Scientist: The binder covers a largely helical surface with exposed aromatic side chains and flanking loops. The target is a BD-FAE-like domain-containing protein from Bacillota, possibly just one domain of it.

Target sequence: MKETRIYKQVNNCSIYADIYYQGANSPIILYIHGGALIFGSRDWLPSEQIDFFTRSGFSVVNIDYRLAPETEFECIIEDIKDAMDWVRTKATEWYDFDIENMAVMGSSAGGYLSLLTGTMDIKPKAIVSFYGYGDILGEWYAQPSEFYCKKPRINRGSAIKQIGDEEITAGNWNRFEFYLYCRQQGVWIQEVTGMDRIHDLDKLTKFNPINNVSIDYPPTLFLHGDQDTDVPYEQSVIMHEQLKGKGVFSRLITMEGADHAFDRNFKDPTVQRAFHDVLEFLKTYLCK

Starting minibinder: MSEEEELEVFRLFLKFMNEFTEKNGSDLNIESFREFLKQSPDLTEEQIEMMLKFFESFKGVFS

A model of the two together, with the target as the first chain:
């Protein structure tokens, strides 16, 4: 059963969550969608993945958040913090969650945001990252992507026509033109954050998961295709190794031969096995 | 096909993806997309095949 609620009202922007409540004292999966912080919405989470977790007794809270570049990067991060706080506080007016047992899970940019929650003062109990990234300052974002440079060239004037003046929480496919431009020019950092790797390094480092791992970072599960053309597989490798180096539980599930978003082929036996591994991980850390 | 023509087809692809996902939600099946494109009287076979190549090439973005 799905309920839709506003978890944050800011300026003229209402920010929604879909709640799949599984009853009293249920543990929580807070899900964060991808789209490079530029596009997408909570509607991107396939119902078969939601059903997989809810049938096992996990409540799912599937959120929107404001998108770049109309919303400042730091404000997007605050939306994620506010969603986690809302689940633990305001949402308990309607749902009897086991608020101590919340995992944060996300895909692509949602994986990045999920990993970033592990660096916050108030952390989730566990993190699951699907083809996310621990290092937004890496060459993969800072230099033109070989893969995207083989695609039709986008000039900036054309790309910014997809960008408006008003803050939004759902971005349609036209906004992919802006992302394609960013990856062709190696300018995602500048265009999404409004910051510069050289002059704003200290500020950017605060939002870089790999630079902010502590001994109390949550247990983390990574899933990543080793043929990923969008987010290099190495983004999960380096974050996994950093966590291990700090003595934090970390497991990396390598999807051999897979590209980005391999999980959309949910019926594939290899994907099914990976989801069962995710479920076991969540049971281990969220269930008493 | 010229670079400019490919870019125009790419933008048509994005437009059709918006319409397709509005109708089909998260079910992004290539055969369903092919059938959706064939319903348009204004697309040539060459344009459809290029849009299908974009669909396969960019399915990672659909996360």
């Amino acid at each position: 059963m799905k309920e839709t609620r506003i978890y944050k009202q800011v300026n003229n922007c209402s920010i929604y969550a879909d709640i799949y409540y599984q009853g009293a004292n249920s543990p929580i999966i807070l899900y964060i969608h991808g789209g490079a912080l530029i596009f997408g919405s909570r509607d991107w989470l396939p119902s078969e993945q939601i059903d997989f977790f809810t049938r096992s007794g996990f409540s799912v809270v599937n959120i929107d958040y404001r998108l770049a570049p109309e919303t400042e990067f730091e404000c997007i991060i605050e939306d994620i913090k506010d969603a986690m706080d809302w689940v633990r506080t305001k949402a308990t007016e309607w749902y009897d969650f086991d608020i101590e047992n919340m995992a944060v899970m996300g895909s692509s940019a949602g994986g990045y945001l999920s990993l970033l929650t592990g660096t916050m003062d108030i952390k989730p109990k566990a993190i699951v990252s699907f083809y996310g990234y621990g290092d937004i300052l890496g060459e993969w974002y800072a230099q033109p992507s070989e893969f995207y440079c083989k695609k039709p060239r986008i000039n900036r004037g054309s790309a910014i026509k997809q960008i408006g003046d008003e803050e939004i929480t759902a971005g349609n496919w036209n906004r992919f033109e802006f992302y394609l431009y960013c990856r062709q020019q190696g300018v995602w950092i500048q265009e999404v954050t409004g910051m510069d790797r050289i002059h704003d390094l200290d500020k950017l480092t605060k939002f870089n998961p790999i630079n902010n791992v502590s001994i109390d970072y949550p247990p983390t599960l990574f899933l990543h295709g080793d043929q990923d053309t969008d987010v290099p597989y190495e983004q999960s490798v380096i974050m996994h190794e950093q966590l291990k180096g700090k003595g934090v539980f970390s497991r990396l599930i390598t999807m051999e031969g897979a590209d980005h978003a391999f999980d959309r082929n949910f019926k594939d036996p290899t994907v099914q096995r990976a989801f069962h591994d995710v479920l076991e991980f969540l049971k281990t850390y969220l269930c008493k | 096909m010229s670079e400019e023509e490919e870019l125009e087809v790419f933008r048509l692809f994005l437009k059709f993806m918006n319409e397709f996902t509005e109708k089909n939600g998260s079910d992004l099946n290539i055969e369903s997309f092919r059938e959706f494109l064939k319903q348009s009287p204004d697309l040539t076979e060459e344009q459809i095949e290029m849009m299908l190549k974009f669909f396969e090439s960019f399915k990672g973005v659909f996360s």

Colleague: All structures and outcomes here are computed, with no measured affinities behind them. Each variant is compared with the working design, the best so far.

Scientist: Do phenylalanine in place of the binder's Thr21, aspartate in place of Ser26 and tryptophan in place of Phe58 damage the interface?

Colleague: Yes, predicted binding suffers. Phe21, in helix 1, loses threonine's hydrogen bond to target Trp173, and the loop's Asp26 trades a backbone hydrogen bond to target Arg264 for bonds to target Ser47. Trp58, in helix 3, reaches target Leu180, but binder Phe10 and Phe54 lose packing, perhaps through crowding.

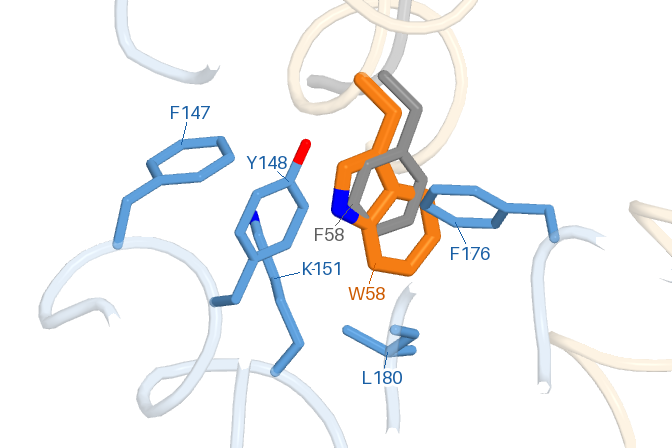
Tryptophan in place of Phe58, old side chain gray and new orange, with target Phe147, Tyr148, Lys151, Phe176 and Leu180 in blue. Throughout, dashed lines are the polar contacts of just the one model drawn; only those that persist from model to model count as bonds in the text.

Scientist: With glutamine in place of both Glu6 and Phe10, and glycine in place of Phe62, is the binder stronger or weaker?

Colleague: Much weaker, by prediction. Phe10 packs against target Ile154, Phe176 and Leu180, and Phe62 against target Trp173. Their replacements only graze the target, and Gln6 loosens from target Pro152. Lost hydrophobic packing is the likely cost.

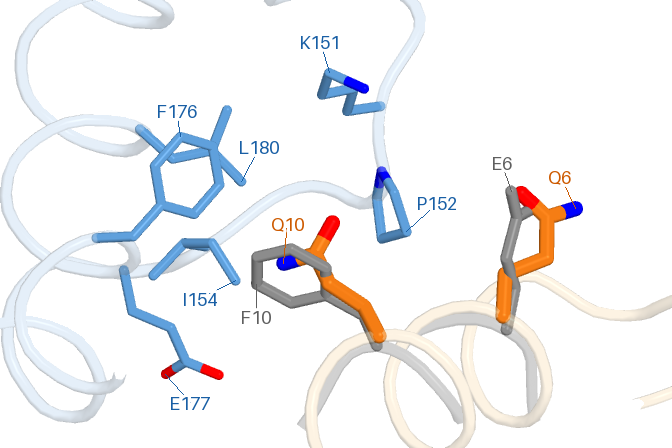
Glutamine in place of Phe10 and Glu6, near target Pro152, Ile154, Phe176 and Leu180.

Scientist: Tell me plainly whether alanine in place of Glu6, with phenylalanine in place of both Ser26 and Ser63, helps or harms.

Colleague: Neither, in the predictions. Phe26 gains packing on target Trp44 and Trp173, while Ala6 barely reaches target Pro152. Terminal Phe63 exchanges target Ser107 and Tyr131 for Arg264. Gains and losses may cancel.

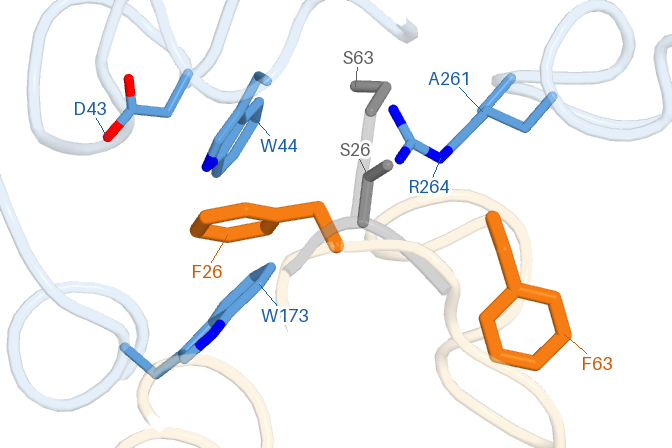
Phenylalanine in place of Ser63 and Ser26, the old binder overlaid on the new pose, near target Trp44, Trp173 and Arg264.

Scientist: Does leucine in place of both Phe10 and Met17, with methionine in place of Phe33, damage the interface?

Colleague: No, binding is expected to hold. Leu17 still packs on target Trp173, and position 33, in helix 2, makes no lasting contact either way. Leu10 only brushes target Leu180, but binder Leu7 now reaches target Ile154, possibly compensating.

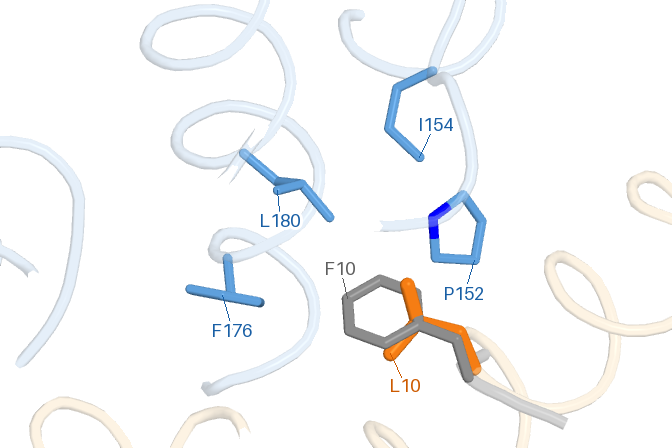
Leucine in place of Phe10, near target Pro152, Ile154, Phe176 and Leu180.

Scientist: Stronger or weaker with glutamine in place of Thr21 and isoleucine in place of Val61?

Colleague: Neither; modelled binding is equivalent. Gln21 preserves the hydrogen bond to target Trp173, and Ile61, in helix 3, stays against target Phe39 and Phe176. Both stop packing on Trp173, apparently at little cost.

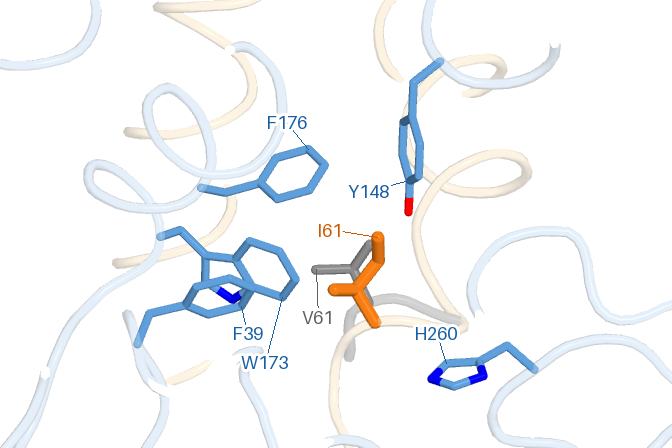
Isoleucine in place of Val61, near target Phe39, Trp173 and Phe176.

Scientist: Do glutamine in place of Leu14, tyrosine in place of Asn18 and asparagine in place of Leu28 help or harm?

Colleague: They harm predicted binding severely, leaving no reliable pose. In the working design, Leu14 packs on target Trp173, Asn174 and Phe176, and Asn18 hydrogen-bonds to Trp173's backbone and to Asn174. Disrupting that fit seems a likelier cause than changing the peripheral Leu28.

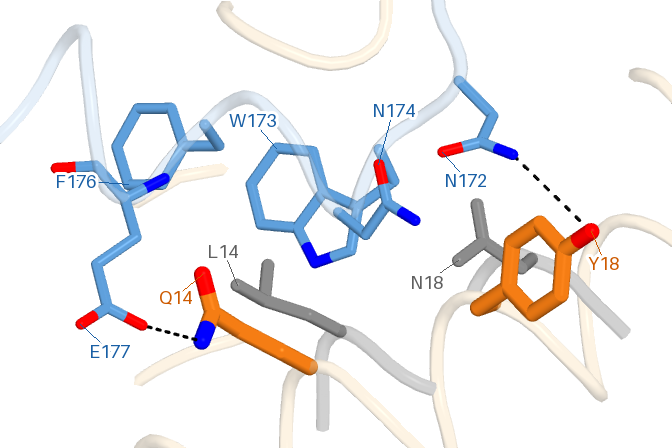
Glutamine in place of Leu14 and tyrosine in place of Asn18, near target Trp173, Asn174 and Phe176.

Scientist: Is the interface damaged by methionine in place of Arg11, leucine in place of Phe54 and tyrosine in place of Phe62?

Colleague: Yes, predicted binding suffers greatly. Uncharged Met11 loses arginine's salt bridge to target Glu177 and hydrogen bond to target Ser158. Leu54 leaves target Pro152. Tyr62 stays on target Trp173 but drops the backbone bond to Arg264. Any of these could contribute.

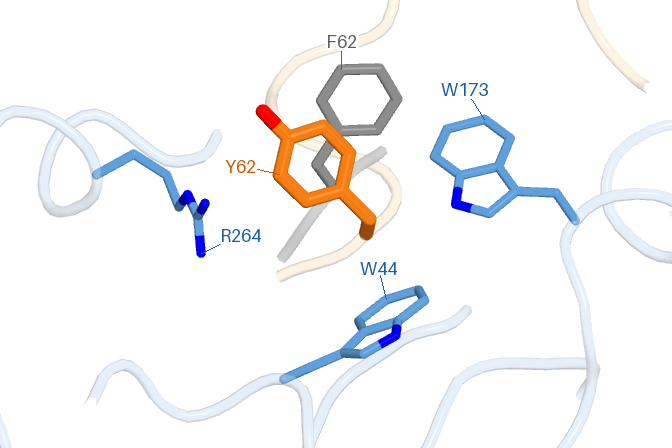
Tyrosine in place of Phe62, near target Trp44, Trp173 and Arg264.

Scientist: Which describes alanine in place of Leu7, arginine in place of Ser26 and isoleucine in place of Val61: stronger or weaker?

Colleague: Stronger, as computed, so this becomes the working design. Arg26 packs on target Trp44 and Arg264, its long chain perhaps offsetting the like charges. Ile61 reaches target Asp230, while Ala7 loosens from target Pro152. Isoleucine appeared earlier without a gain, so the other edits or the combination may matter.

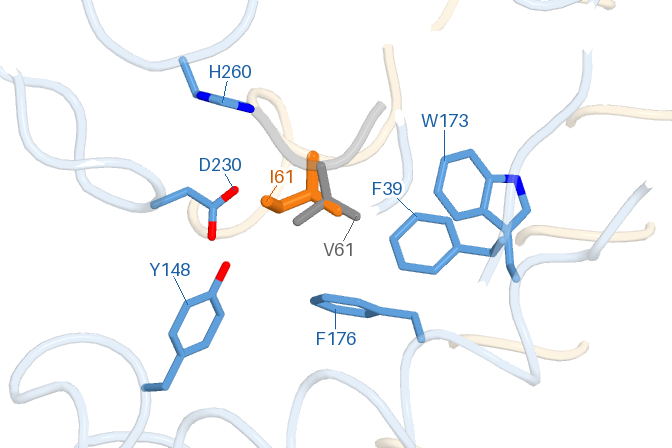
Isoleucine in place of Val61, near target Phe39, Phe176 and Asp230.

Scientist: Plainly, does isoleucine in place of Leu14, with leucine in place of Phe54, help or harm?

Colleague: It harms, heavily, in the model. Ile14 loses target Phe176 and Glu177, and binder Arg11 loses its bond to target Ser158. Branching nearer the backbone may fit poorly here. Leu54 still packs on target Pro152, but cannot be cleared of blame.

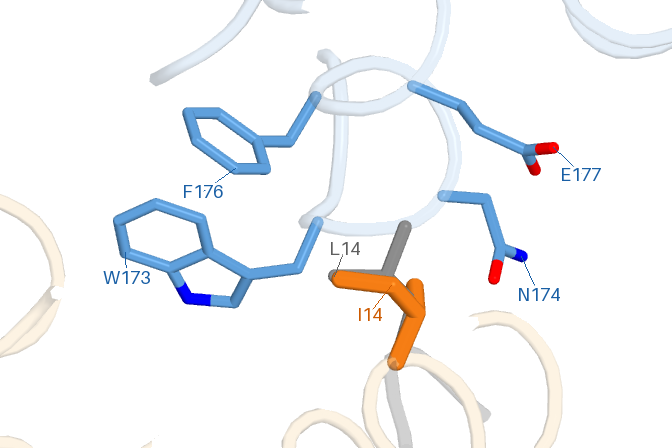
Isoleucine in place of Leu14, near target Trp173, Asn174, Phe176 and Glu177.

Scientist: Would tyrosine in place of Phe10 and threonine in place of Ser57 damage the interface?

Colleague: Yes, predicted binding falls sharply, and no dependable pose emerges. Tyrosine may push a hydroxyl into the hydrophobic patch around target Ile154 and Leu180. Threonine's extra methyl might disturb Ser57's hydrogen bond to target Lys151.

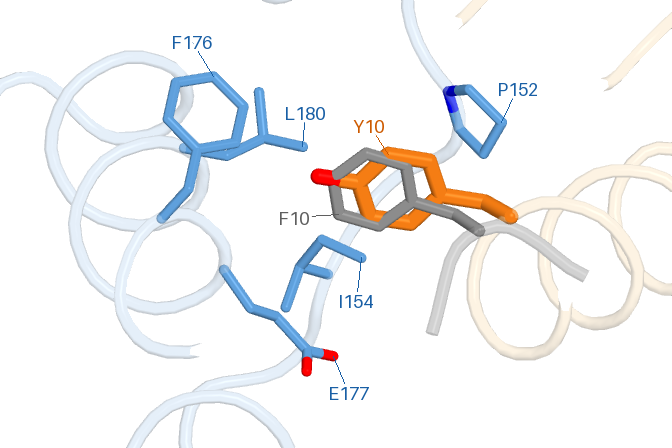
Tyrosine in place of Phe10, near target Ile154, Phe176 and Leu180.

Scientist: Is the variant with valine in place of Ala7, leucine in place of Phe10 and glutamine in place of Ser63 stronger or weaker?

Colleague: Stronger, by prediction, and all three edits carry forward. Val7 packs on target Pro152 and Ile154, which alanine only skims, plausibly complementing the lighter contact of Leu10. Gln63 gains a backbone hydrogen bond to target Arg264.

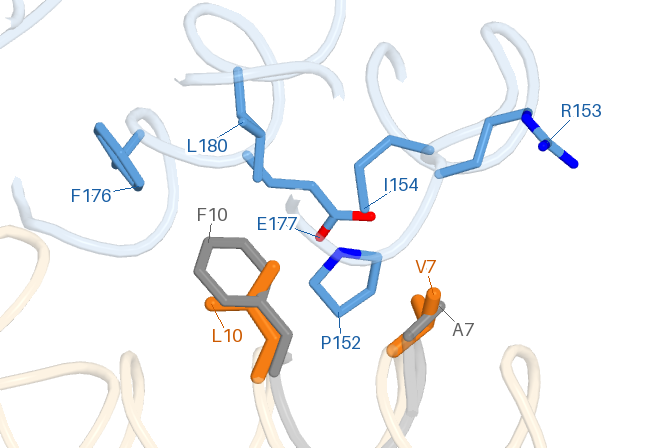
Leucine in place of Phe10 and valine in place of Ala7, near target Pro152, Ile154 and Leu180.

Scientist: Do glycine in place of Asp27 and leucine in place of Phe58 help or harm?

Colleague: They help predicted binding, and both join the working design. Gly27 removes a negative charge from the loop near target Glu48, probably easing repulsion. Leu58 retains the ring's contacts with target Phe147, Tyr148, Lys151 and Phe176. Binder Gln63 also gains a hydrogen bond to target Ala261's backbone.

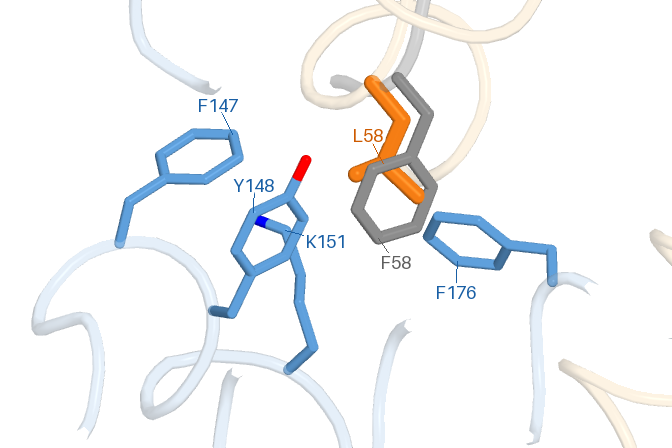
Leucine in place of Phe58, near target Phe147, Tyr148, Lys151 and Phe176.

Scientist: Do lysine in place of Glu6, asparagine in place of Gly27 and proline in place of Gly60 damage the interface?

Colleague: No, binding should hold, according to the model. Lys6 packs on target Pro152 as glutamate does, and Asn27 stays uncharged and peripheral. Pro60 gains packing on target Asp259 and His260, but binder Gln63 loses its backbone bond to target Arg264, perhaps an even trade.

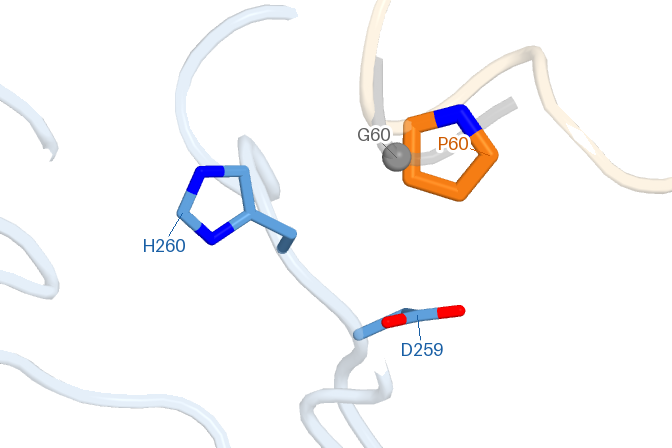
Proline in place of Gly60, near target Asp259 and His260.

Scientist: Stronger or weaker with glycine in place of Leu10, leucine in place of Phe54 and histidine in place of Leu58?

Colleague: Far weaker, as predicted, with no trustworthy pose. Glycine removes a hydrophobic side chain and may destabilize helix 1. Histidine brings polarity to a position that packs against the target's aromatic rings, and Phe54's ring on target Pro152 is gone. Their separate effects are unknown.

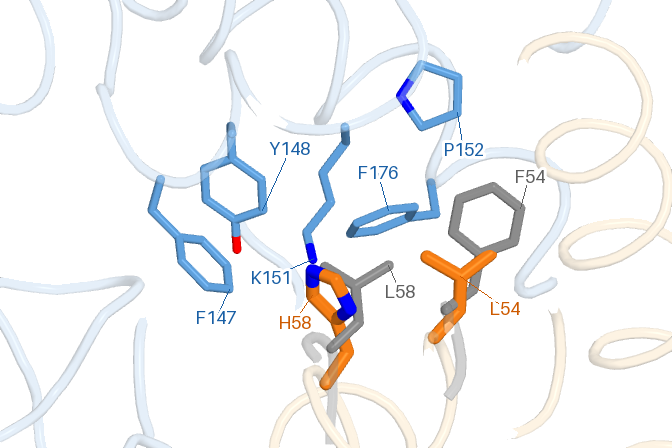
Histidine in place of Leu58 and leucine in place of Phe54, near target Phe147, Tyr148, Pro152 and Phe176.

Scientist: Which design is best overall?

Colleague: The working design carrying Val7, Leu10, Arg26, Gly27, Leu58, Ile61 and Gln63. Its predicted interface is confident and far better than the starting one.

Final sequence: MSEEEEVEVLRLFLKFMNEFTEKNGRGLNIESFREFLKQSPDLTEEQIEMMLKFFESLKGIFQ

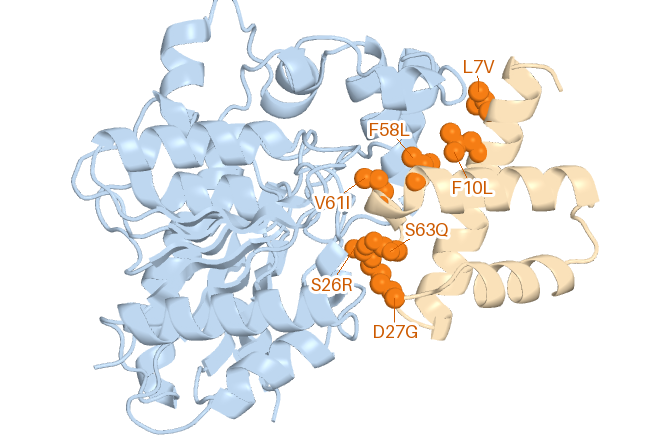
The final complex, target pale blue and binder pale orange, with side chains that differ from the start as orange spheres.

Scientist: What does this target want from a binder?

Colleague: The predictions favor hydrophobic packing around target Trp173 and Phe176, supplied by binder Leu14, Met17, Leu58, Ile61 and Phe62, with Val7 and Phe54 on target Pro152. Position 10 accepts leucine or phenylalanine. The binder's polar anchors are Arg11 against target Glu177 and Ser158, Asn18 against Trp173 and Asn174, and Gln63 against Ala261 and Arg264. In the loop, they favor arginine at 26 and an uncharged residue at 27.

They disfavor polar side chains at binder positions 10, 14 and 58, glycine at 10 or 62, isoleucine at 14, leucine at 54, and replacing Arg11 or Asn18. Since every variant combines edits, each preference remains an inference.